# Nanobody design against a RelE/ParE family toxin

The starting design was a 117-residue nanobody (VHH) directed at a type II toxin-antitoxin system RelE/ParE family toxin from Alphaproteobacteria. All structures and binding changes below were computed, not measured.

Target sequence: MPEPELAFQVAFFATPNGNKPAWEFLKLLDKEDRSRVGFDLKRVQIGFPVGMPLCRPFGDGLYELRCSLPSKREARLLFFVFEDTLIIVSGFIKKTQKTPEQELQKARERKKEFLSNTSKE

Starting nanobody: DVQLVESGGGVVQPGGSLRLSCVASGYDFSDLDLGWYRQAPGKEREKVAHISISGRAYYADSAKGRFTISRDESKNTVYLQMNSLRPEDTAAYYCRALSLTTTKIYWGQGTLVTVSS

Co-folded model of the target and the binder:
């Protein structure tokens, strides 16, 4: 039986100096936790748009992927969608129920920066 | 840095066909999500089509059934085959690349397409 076709590609946002915050976050996870994030991300690649509990929309084009890890921690990846690509802008371990405002602000800035280049000459 | 050079534009009559080409250089072509956009005078730039690194093609409604996007890895080239052209297709056509590794977007300088009697 063929594998389901992925409707969306994934790219990890790179800052101007080449750092990839969400990718670096994933590298800090142990193998089992990282594999769970990959599995959950693949579910979004197949089925986006996906609602709670897997994805939380913020209403401004940002989304939060919500992963319950084998280590009993809760990981979050913030992303936005461009064409057929999920652009992953940040990742963090949830410390409270509320998404940290600093993470949201950074994600909004990265989204704005990316989109400003889609109309650039 | 990715450099994109378009070619193949010109003047054609309604109902005619053109094939646009965009050669990408300076980066790994297999990492590029590629697309064609167009801009008519006085209008905003709009997507016509894009093609993923896996070769899956996507089209704007105005292009469906008439245009075909394709990519040739051996020539580092993305194509737009435009058939059944209409005066409304008159525009500058731009190649766009998105690097999936760097999330940077690159544009070509454009090629003009004029559809007129």
């Amino acid at each position: 039986m063929p594998e389901p076709e992925l409707a969306f590609q994934v790219a990890f946002f790179a800052t101007p100096n080449g750092n990839k915050p969400a990718w670096e976050f994933l590298k800090l996870l142990d193998k089992e936790d990282r594999s769970r994030v990959g599995f959950d991300l693949k579910r979004v690649q197949i089925g986006f748009p996906v609602g709670m509990p897997l994805c939380r929309p913020f209403g401004d084009g940002l989304y939060e992927l919500r992963c319950s890890l084998p280590s009993k921690r809760e990981a979050r990846l913030l992303f936005f969608v461009f064409e057929d690509t999920l652009i992953i802008v940040s990742g963090f371990i949830k410390k409270t129920q509320k998404t940290p405002e600093q993470e949201l602000q950074k994600a909004r800035e990265r989204k704005k920066e990316f989109l400003s280049n889609t109309s650039k000459e | 840095d990715v450099q994109l050079v378009e070619s193949g534009g010109g003047v054609v009559q309604p109902g005619g066909s053109l094939r646009l080409s965009c050669v990408a250089s300076g980066y790994d072509f297999s990492d590029l999500d590629l697309g064609w956009y167009r801009q008519a005078p006085g209008k905003e730039r709009e997507k016509v089509a894009h093609i993923s690194i896996s070769g899956r093609a996507y089209y704007a409604d105005s292009a469906k059934g008439r245009f075909t996007i394709s990519r040739d890895e051996s020539k580092n080239t993305v194509y737009l085959q435009m058939n059944s052209l209409r005066p409304e297709d008159t525009a500058a056509y731009y190649c766009r690349a998105l690097s999936l590794t760097t999330t940077k977007i690159y544009w070509g300088q454009g090629t003009l397409v004029t559809v007129s009697s």

Numbering runs sequentially along each chain, without an antibody scheme.

The nanobody's CDR3 lay against target F13, F82 and the helix bearing F114, N117 and T118. CDR2 met the target's N-terminal stretch around Q9, while nanobody Y37, K47, H50 and R96 gathered at the acidic target loop of E83 and D84. Each step mutated the best design so far.

## Step 1: L98R

The prediction was that L98R greatly weakened binding, and it was dropped. In CDR3, L98 had rested against target F82 and F114, whereas the variant could not be placed reliably. A long, charged side chain probably suited this aromatic patch poorly.

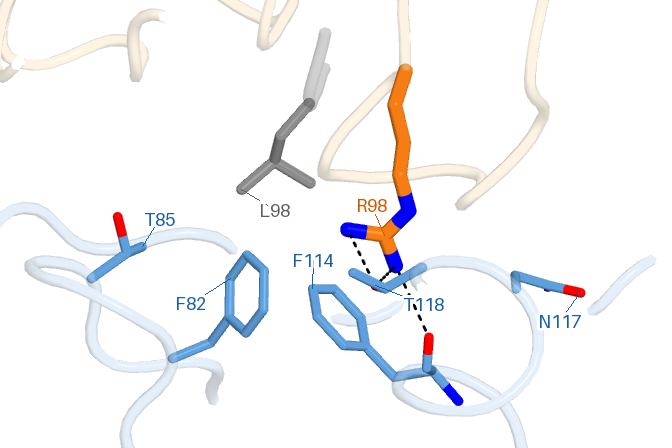
L98R near target F82 and F114, with the old side chain gray, the new one orange and target residues blue. These views use one predicted model apiece and draw its polar contacts as dashes; the discussion ignores those that don't recur across predictions.

## Step 2: I105F

The I105F variant was predicted to outperform the best design so far and was carried forward. At this CDR3 position, phenylalanine kept isoleucine's contacts with target F82, F114, N117 and T118, and nanobody W107 gained contact with target K120. The larger ring may have filled the hydrophobic site more fully.

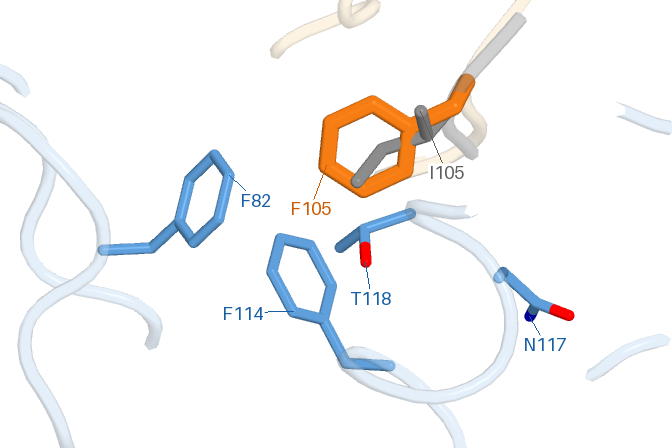
I105F beside target F82, F114, N117 and T118.

## Step 3: S52I+I53T+S54D

S52I+I53T+S54D made for a worse predicted binder and was discarded. In CDR2, I52 still touched target Q9, T53 added a hydrogen bond to it, and D54 only grazed it, as serine had. These contacts did not explain the decline.

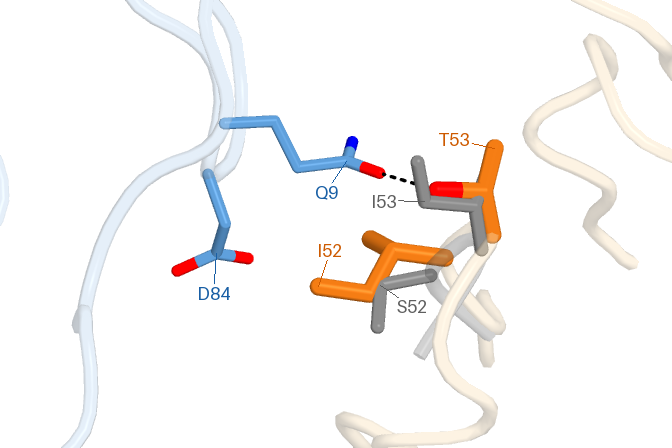
S52I and I53T near target Q9 and D84.

## Step 4: Y58S

With Y58S in place, predicted binding fell, so tyrosine stayed. Its ring in CDR2 had leaned on target D84, which serine did not reach, and nanobody H50 lost its hydrogen bond to D84. The ring may have supported that part of the interface.

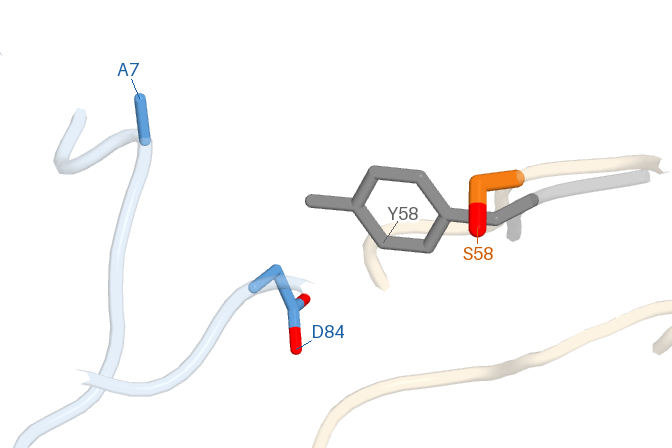
Y58S near target A7 and D84.

## Step 5: D33E+L100Y+T103I

For D33E+L100Y+T103I, predicted affinity dropped sharply, and the set was rejected. D33 in CDR1 had hydrogen-bonded to target Q9. In CDR3, L100 had covered target Q9 and A11, and T103 had touched F13 and F114 while bonding to the A14 backbone. No dependable complex emerged. Crowding by the larger side chains was plausible, but no single mutation could be blamed.

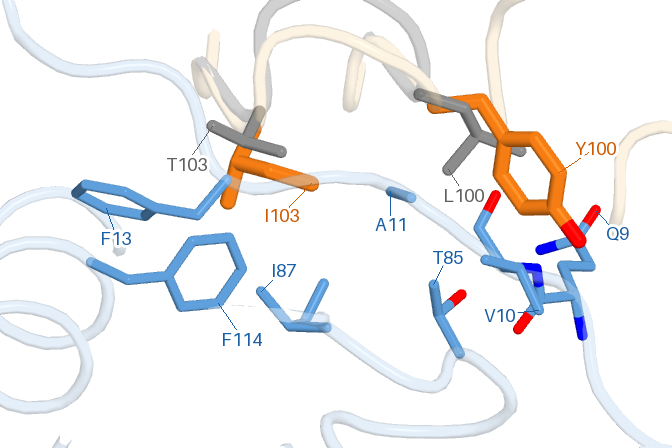
T103I and L100Y laid onto the earlier pose, near target Q9, A11, F13 and F114.

## Step 6: S52L

S52L was expected to bind more weakly than the best design so far and was set aside. Leucine touched target Q9, as serine had, and nanobody R56 gained contact with target A7. Nothing in these changes accounted for the loss.

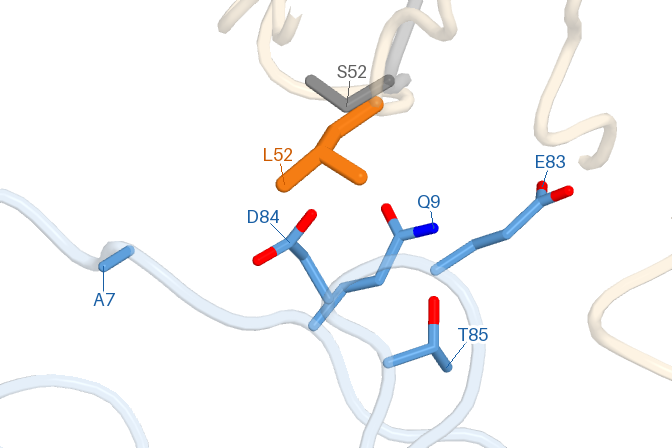
S52L near target A7, Q9 and D84.

## Step 7: H50D

Modelling suggested that H50D severely weakened binding, so histidine remained. This CDR2 residue had lain against target E83 and hydrogen-bonded to D84. Aspartate lost both interactions and put a negative charge beside E83, making repulsion a likely cause. A new salt bridge from nanobody K47 to E83 did not compensate.

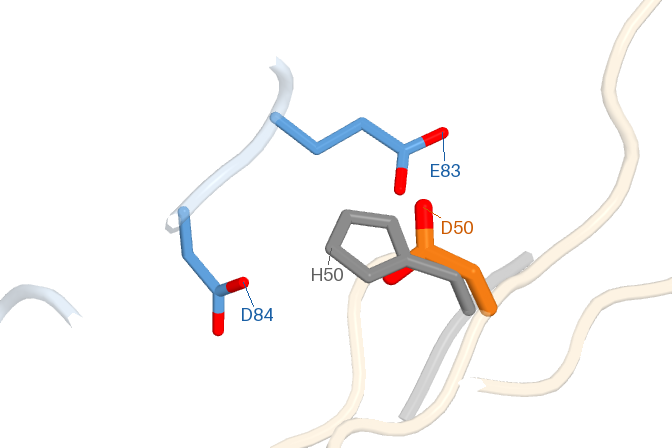
H50D beside target E83 and D84.

## Step 8: S52L+S54N+Y58S

The S52L+S54N+Y58S variant performed better in the prediction and became the best design so far. Where S54 had only brushed target Q9, N54 met P2 and P4 and hydrogen-bonded to the backbone of E3 and L6. L52 touched both Q9 and D84, while S58 scarcely reached D84.

S52L and Y58S had each been unfavorable alone, which pointed to asparagine's amide or to cooperation among the mutations. S54N was never tested by itself.

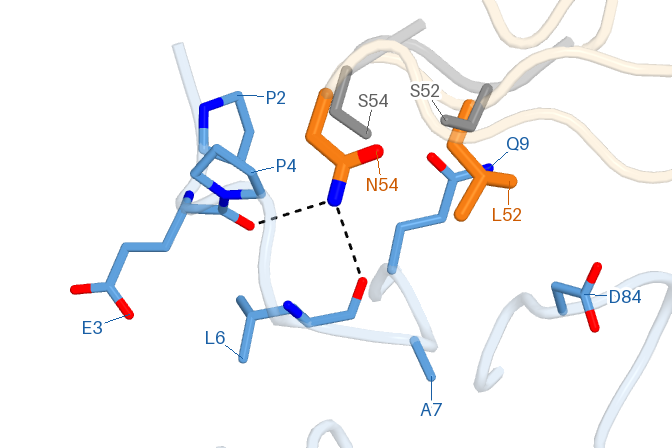
S54N and S52L near target P2, E3, P4, L6, Q9 and D84.

## Step 9: T101D

T101D gave a poorer binder by prediction and was not kept. This CDR3 position retained its backbone hydrogen bond to target K20 and added a salt bridge to it. However, nanobody H50 let go of target D84, and I53 of target P2, perhaps outweighing the new charge pair.

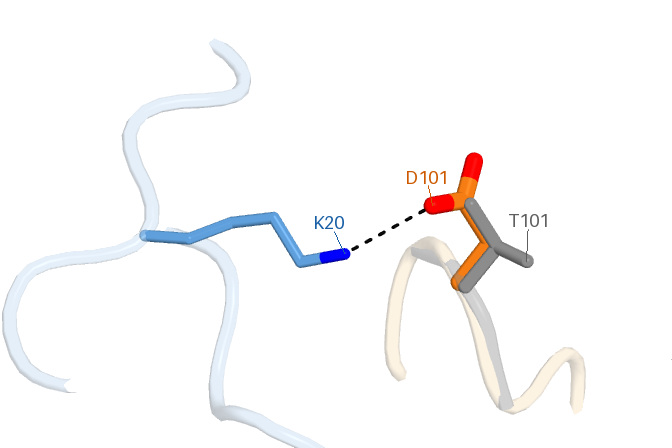
T101D beside target K20.

## Step 10: I53T

With I53T, computed binding declined, and isoleucine was retained. Threonine kept the backbone hydrogen bond to target Q9 and added another, but both it and nanobody N54 lost contact with target P2. Nonpolar contact with the proline may have been worth more than the extra bond.

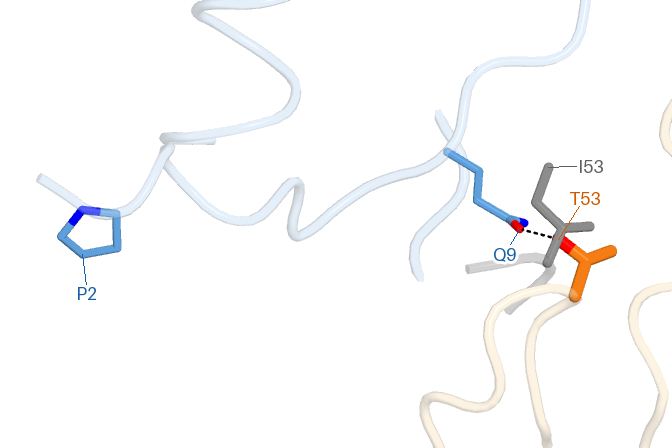
I53T near target P2 and Q9.

## Step 11: D33S+L52T+T101G

For D33S+L52T+T101G, predicted affinity stayed about level, and the best design so far stood. S33 bonded to target Q9 without placing a negative charge near E83, and G101 preserved the backbone bond to K20. T52 lost D84, and CDR2 loosened from target P2 and E3. Gains and losses may have cancelled.

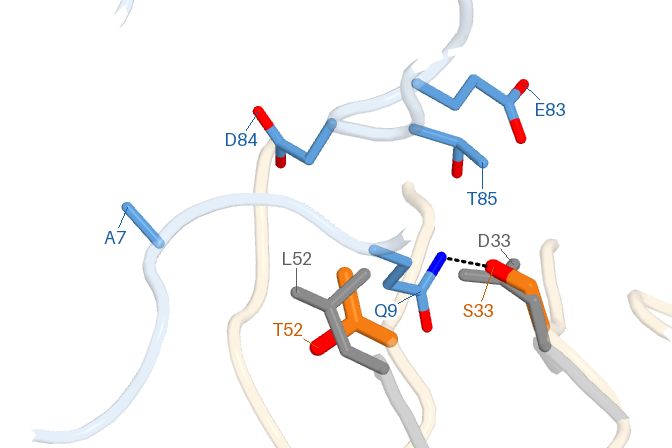
L52T and D33S near target Q9, E83 and D84.

## Step 12: I53F+N54K+T101Q

One would expect I53F+N54K+T101Q to bind less tightly, and it was passed over. F53 touched target Q9 but lost the backbone bond and the contact with P2. K54 kept none of asparagine's contacts, while Q101 still bonded to target K20. The weakened hold of CDR2 was a likely explanation.

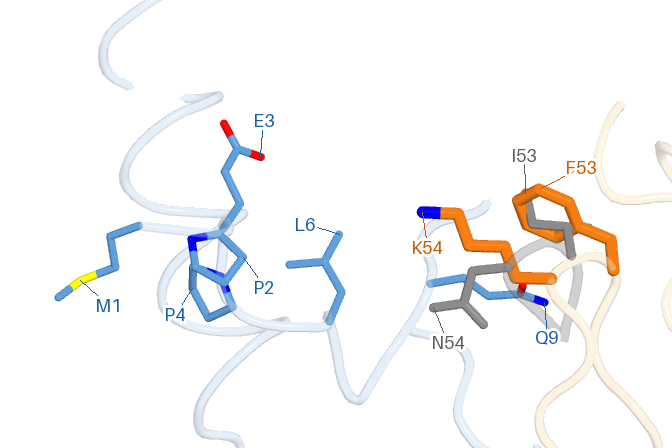
N54K and I53F near target P2, E3, P4, L6 and Q9.

## Step 13: D33L+R96S+T102V

D33L+R96S+T102V was predicted to weaken binding and was left behind. L33 traded a hydrogen bond to target Q9 for simple contact. In CDR3, S96 gave up the salt bridge to target E83, and V102, like threonine, hardly met A14. Nanobody F105 also lost target F114 and N117. The missing bridge plausibly contributed, though it was not isolated.

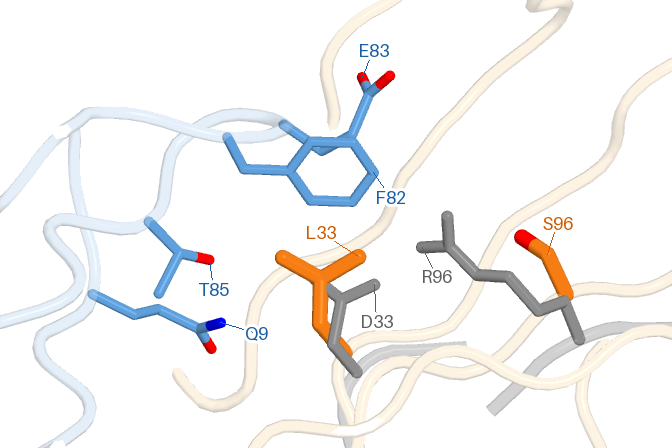
D33L and R96S near target Q9, F82 and E83.

## Step 14: N54I

The N54I variant was computed to perform worse than the best design so far, so asparagine stayed. Isoleucine touched target L6 but lost P2, P4 and the hydrogen bonds to the E3 and L6 backbone. Nanobody H50 also released target D84. The result suggested that the amide helped secure the target's N-terminal stretch.

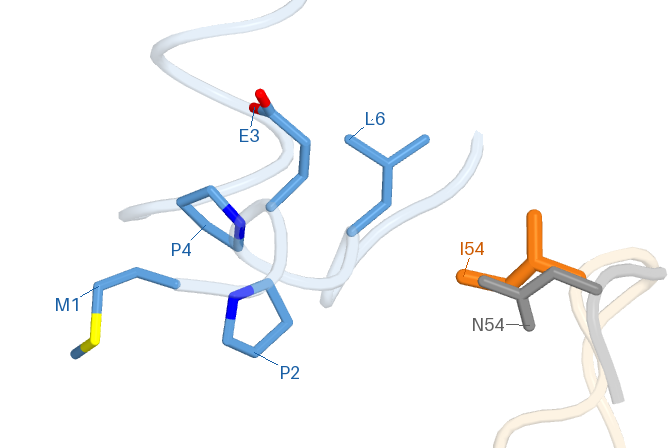
N54I near target P2, E3, P4 and L6.

## Step 15: L98S

L98S made for a much worse predicted binder and was rejected. Leucine had sat against target F114, and with serine no trustworthy binding mode was found. Since both a small polar residue and a long charged one fared badly here, the site apparently needed a nonpolar side chain.

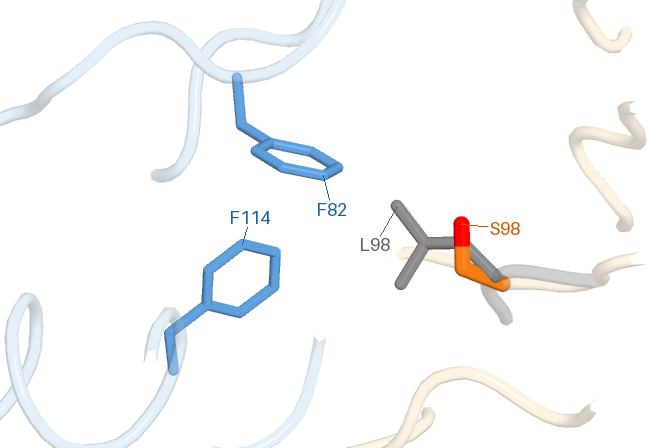
L98S laid onto the earlier pose, near target F82 and F114.

## Step 16: F105G

With F105G in place, predicted binding fell steeply, and phenylalanine was kept. Glycine held none of the ring's contacts with target F82, F114, N117 and T118, and the nanobody shifted on the target. Together with step 2, this suggested that hydrophobic bulk here anchored the complex.

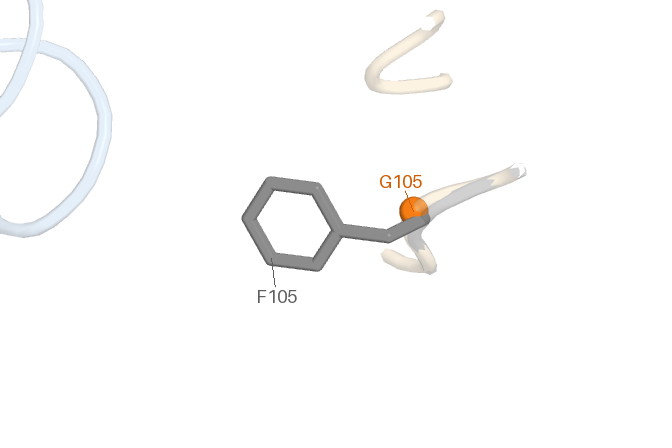
F105G with the old binder laid onto the new pose, and no target residue close enough to draw.

## Step 17: N54D+R96P

For N54D+R96P, modelled affinity was far lower, and the pair was discarded. N54 had bonded to the target's N-terminal backbone and R96 had paired with target E83, but the variant yielded no reliable complex. Aspartate lacks the amide's hydrogen-bond donor, while proline removes the charge and can distort the backbone, so either could have been responsible.

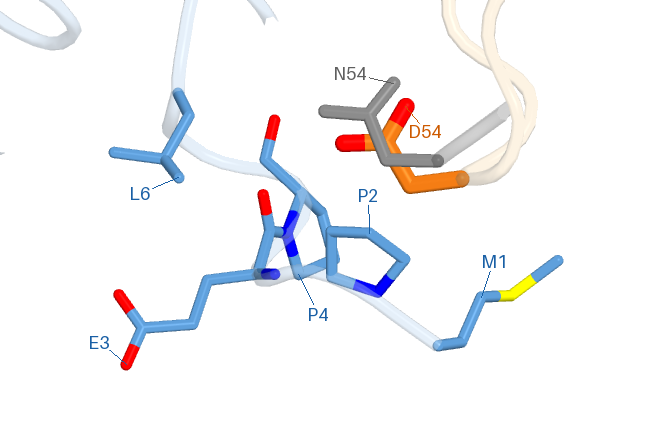
N54D laid onto the earlier pose, near target P2, E3, P4 and L6.

## Step 18: D33A+G55S

D33A+G55S was expected to bind more tightly and became the best design so far. A33 gave up the hydrogen bond to target Q9 but removed a negative charge near E83. Position 55, in CDR2, made no lasting target contact before or after, and nanobody N54 lost target P2 and P4. Relief of repulsion might explain the gain, as might a change in loop shape, since the mutations were not separated.

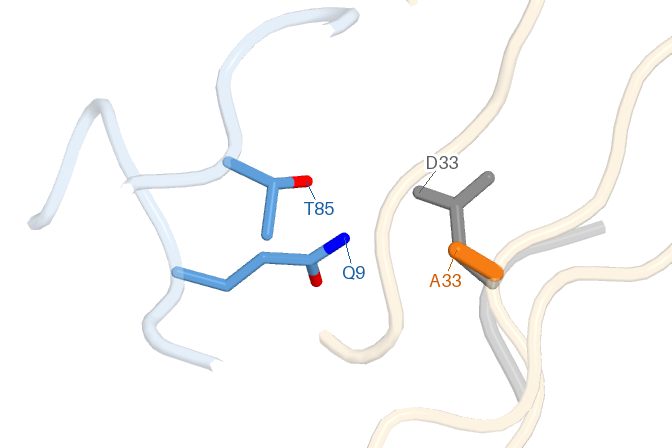
D33A near target Q9 and T85.

## Step 19: L52K+L100V

The prediction was that L52K+L100V greatly weakened binding, and it was not adopted. L52 had lain against target Q9 and D84, and L100 against Q9 and A11. The variant could not be positioned with confidence. Lysine may have fitted poorly despite the nearby acids, or valine may have been too short.

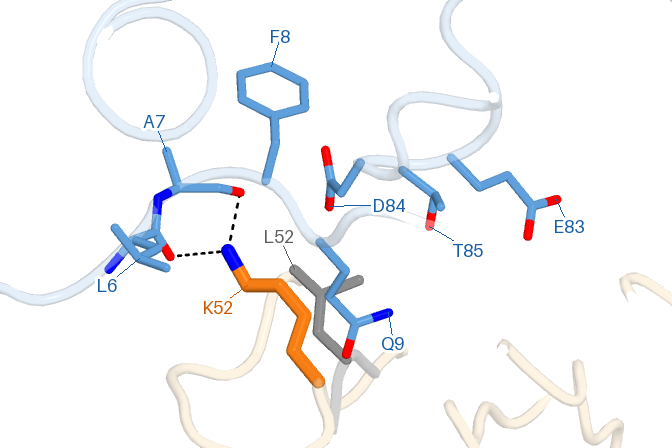
L52K near target Q9, E83 and D84.

## The final design and what the target wants

The best design overall came from step 18 and carried D33A+S52L+S54N+G55S+Y58S+I105F. It was predicted to bind far better than the starting nanobody, with a confidently modelled interface.

Final nanobody: DVQLVESGGGVVQPGGSLRLSCVASGYDFSDLALGWYRQAPGKEREKVAHILINSRASYADSAKGRFTISRDESKNTVYLQMNSLRPEDTAAYYCRALSLTTTKFYWGQGTLVTVSS

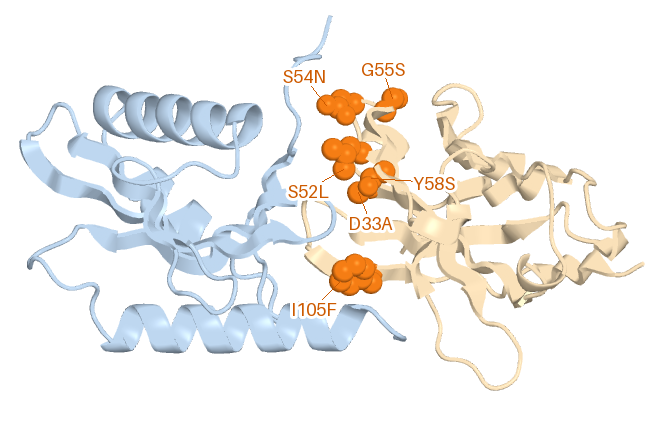
The final complex, with the target pale blue, the nanobody pale orange and side chains that differ from the start as orange spheres.

The predictions favored hydrophobic CDR3 side chains against target F82 and F114, specifically leucine at nanobody position 98 and a large aromatic at 105. They disfavored polar or charged residues at 98 and loss of bulk at 105. Nanobody L100 and T103 completed this face, although they were only changed in combinations.

At target E83 and D84, the predictions favored keeping nanobody H50 and, less certainly, the R96 salt bridge. An acid at 50 was strongly disfavored, and a small neutral residue at 33 belonged to the best combination.

Along the target's N-terminal stretch, they favored nanobody I53 bonding through its backbone to Q9, and asparagine at 54 bonding to the L6 backbone. L52 and S58 were favored only together with N54. Adding a hydrogen bond at 53 or a salt bridge at 101 lowered predicted binding, and in both cases existing contacts were lost.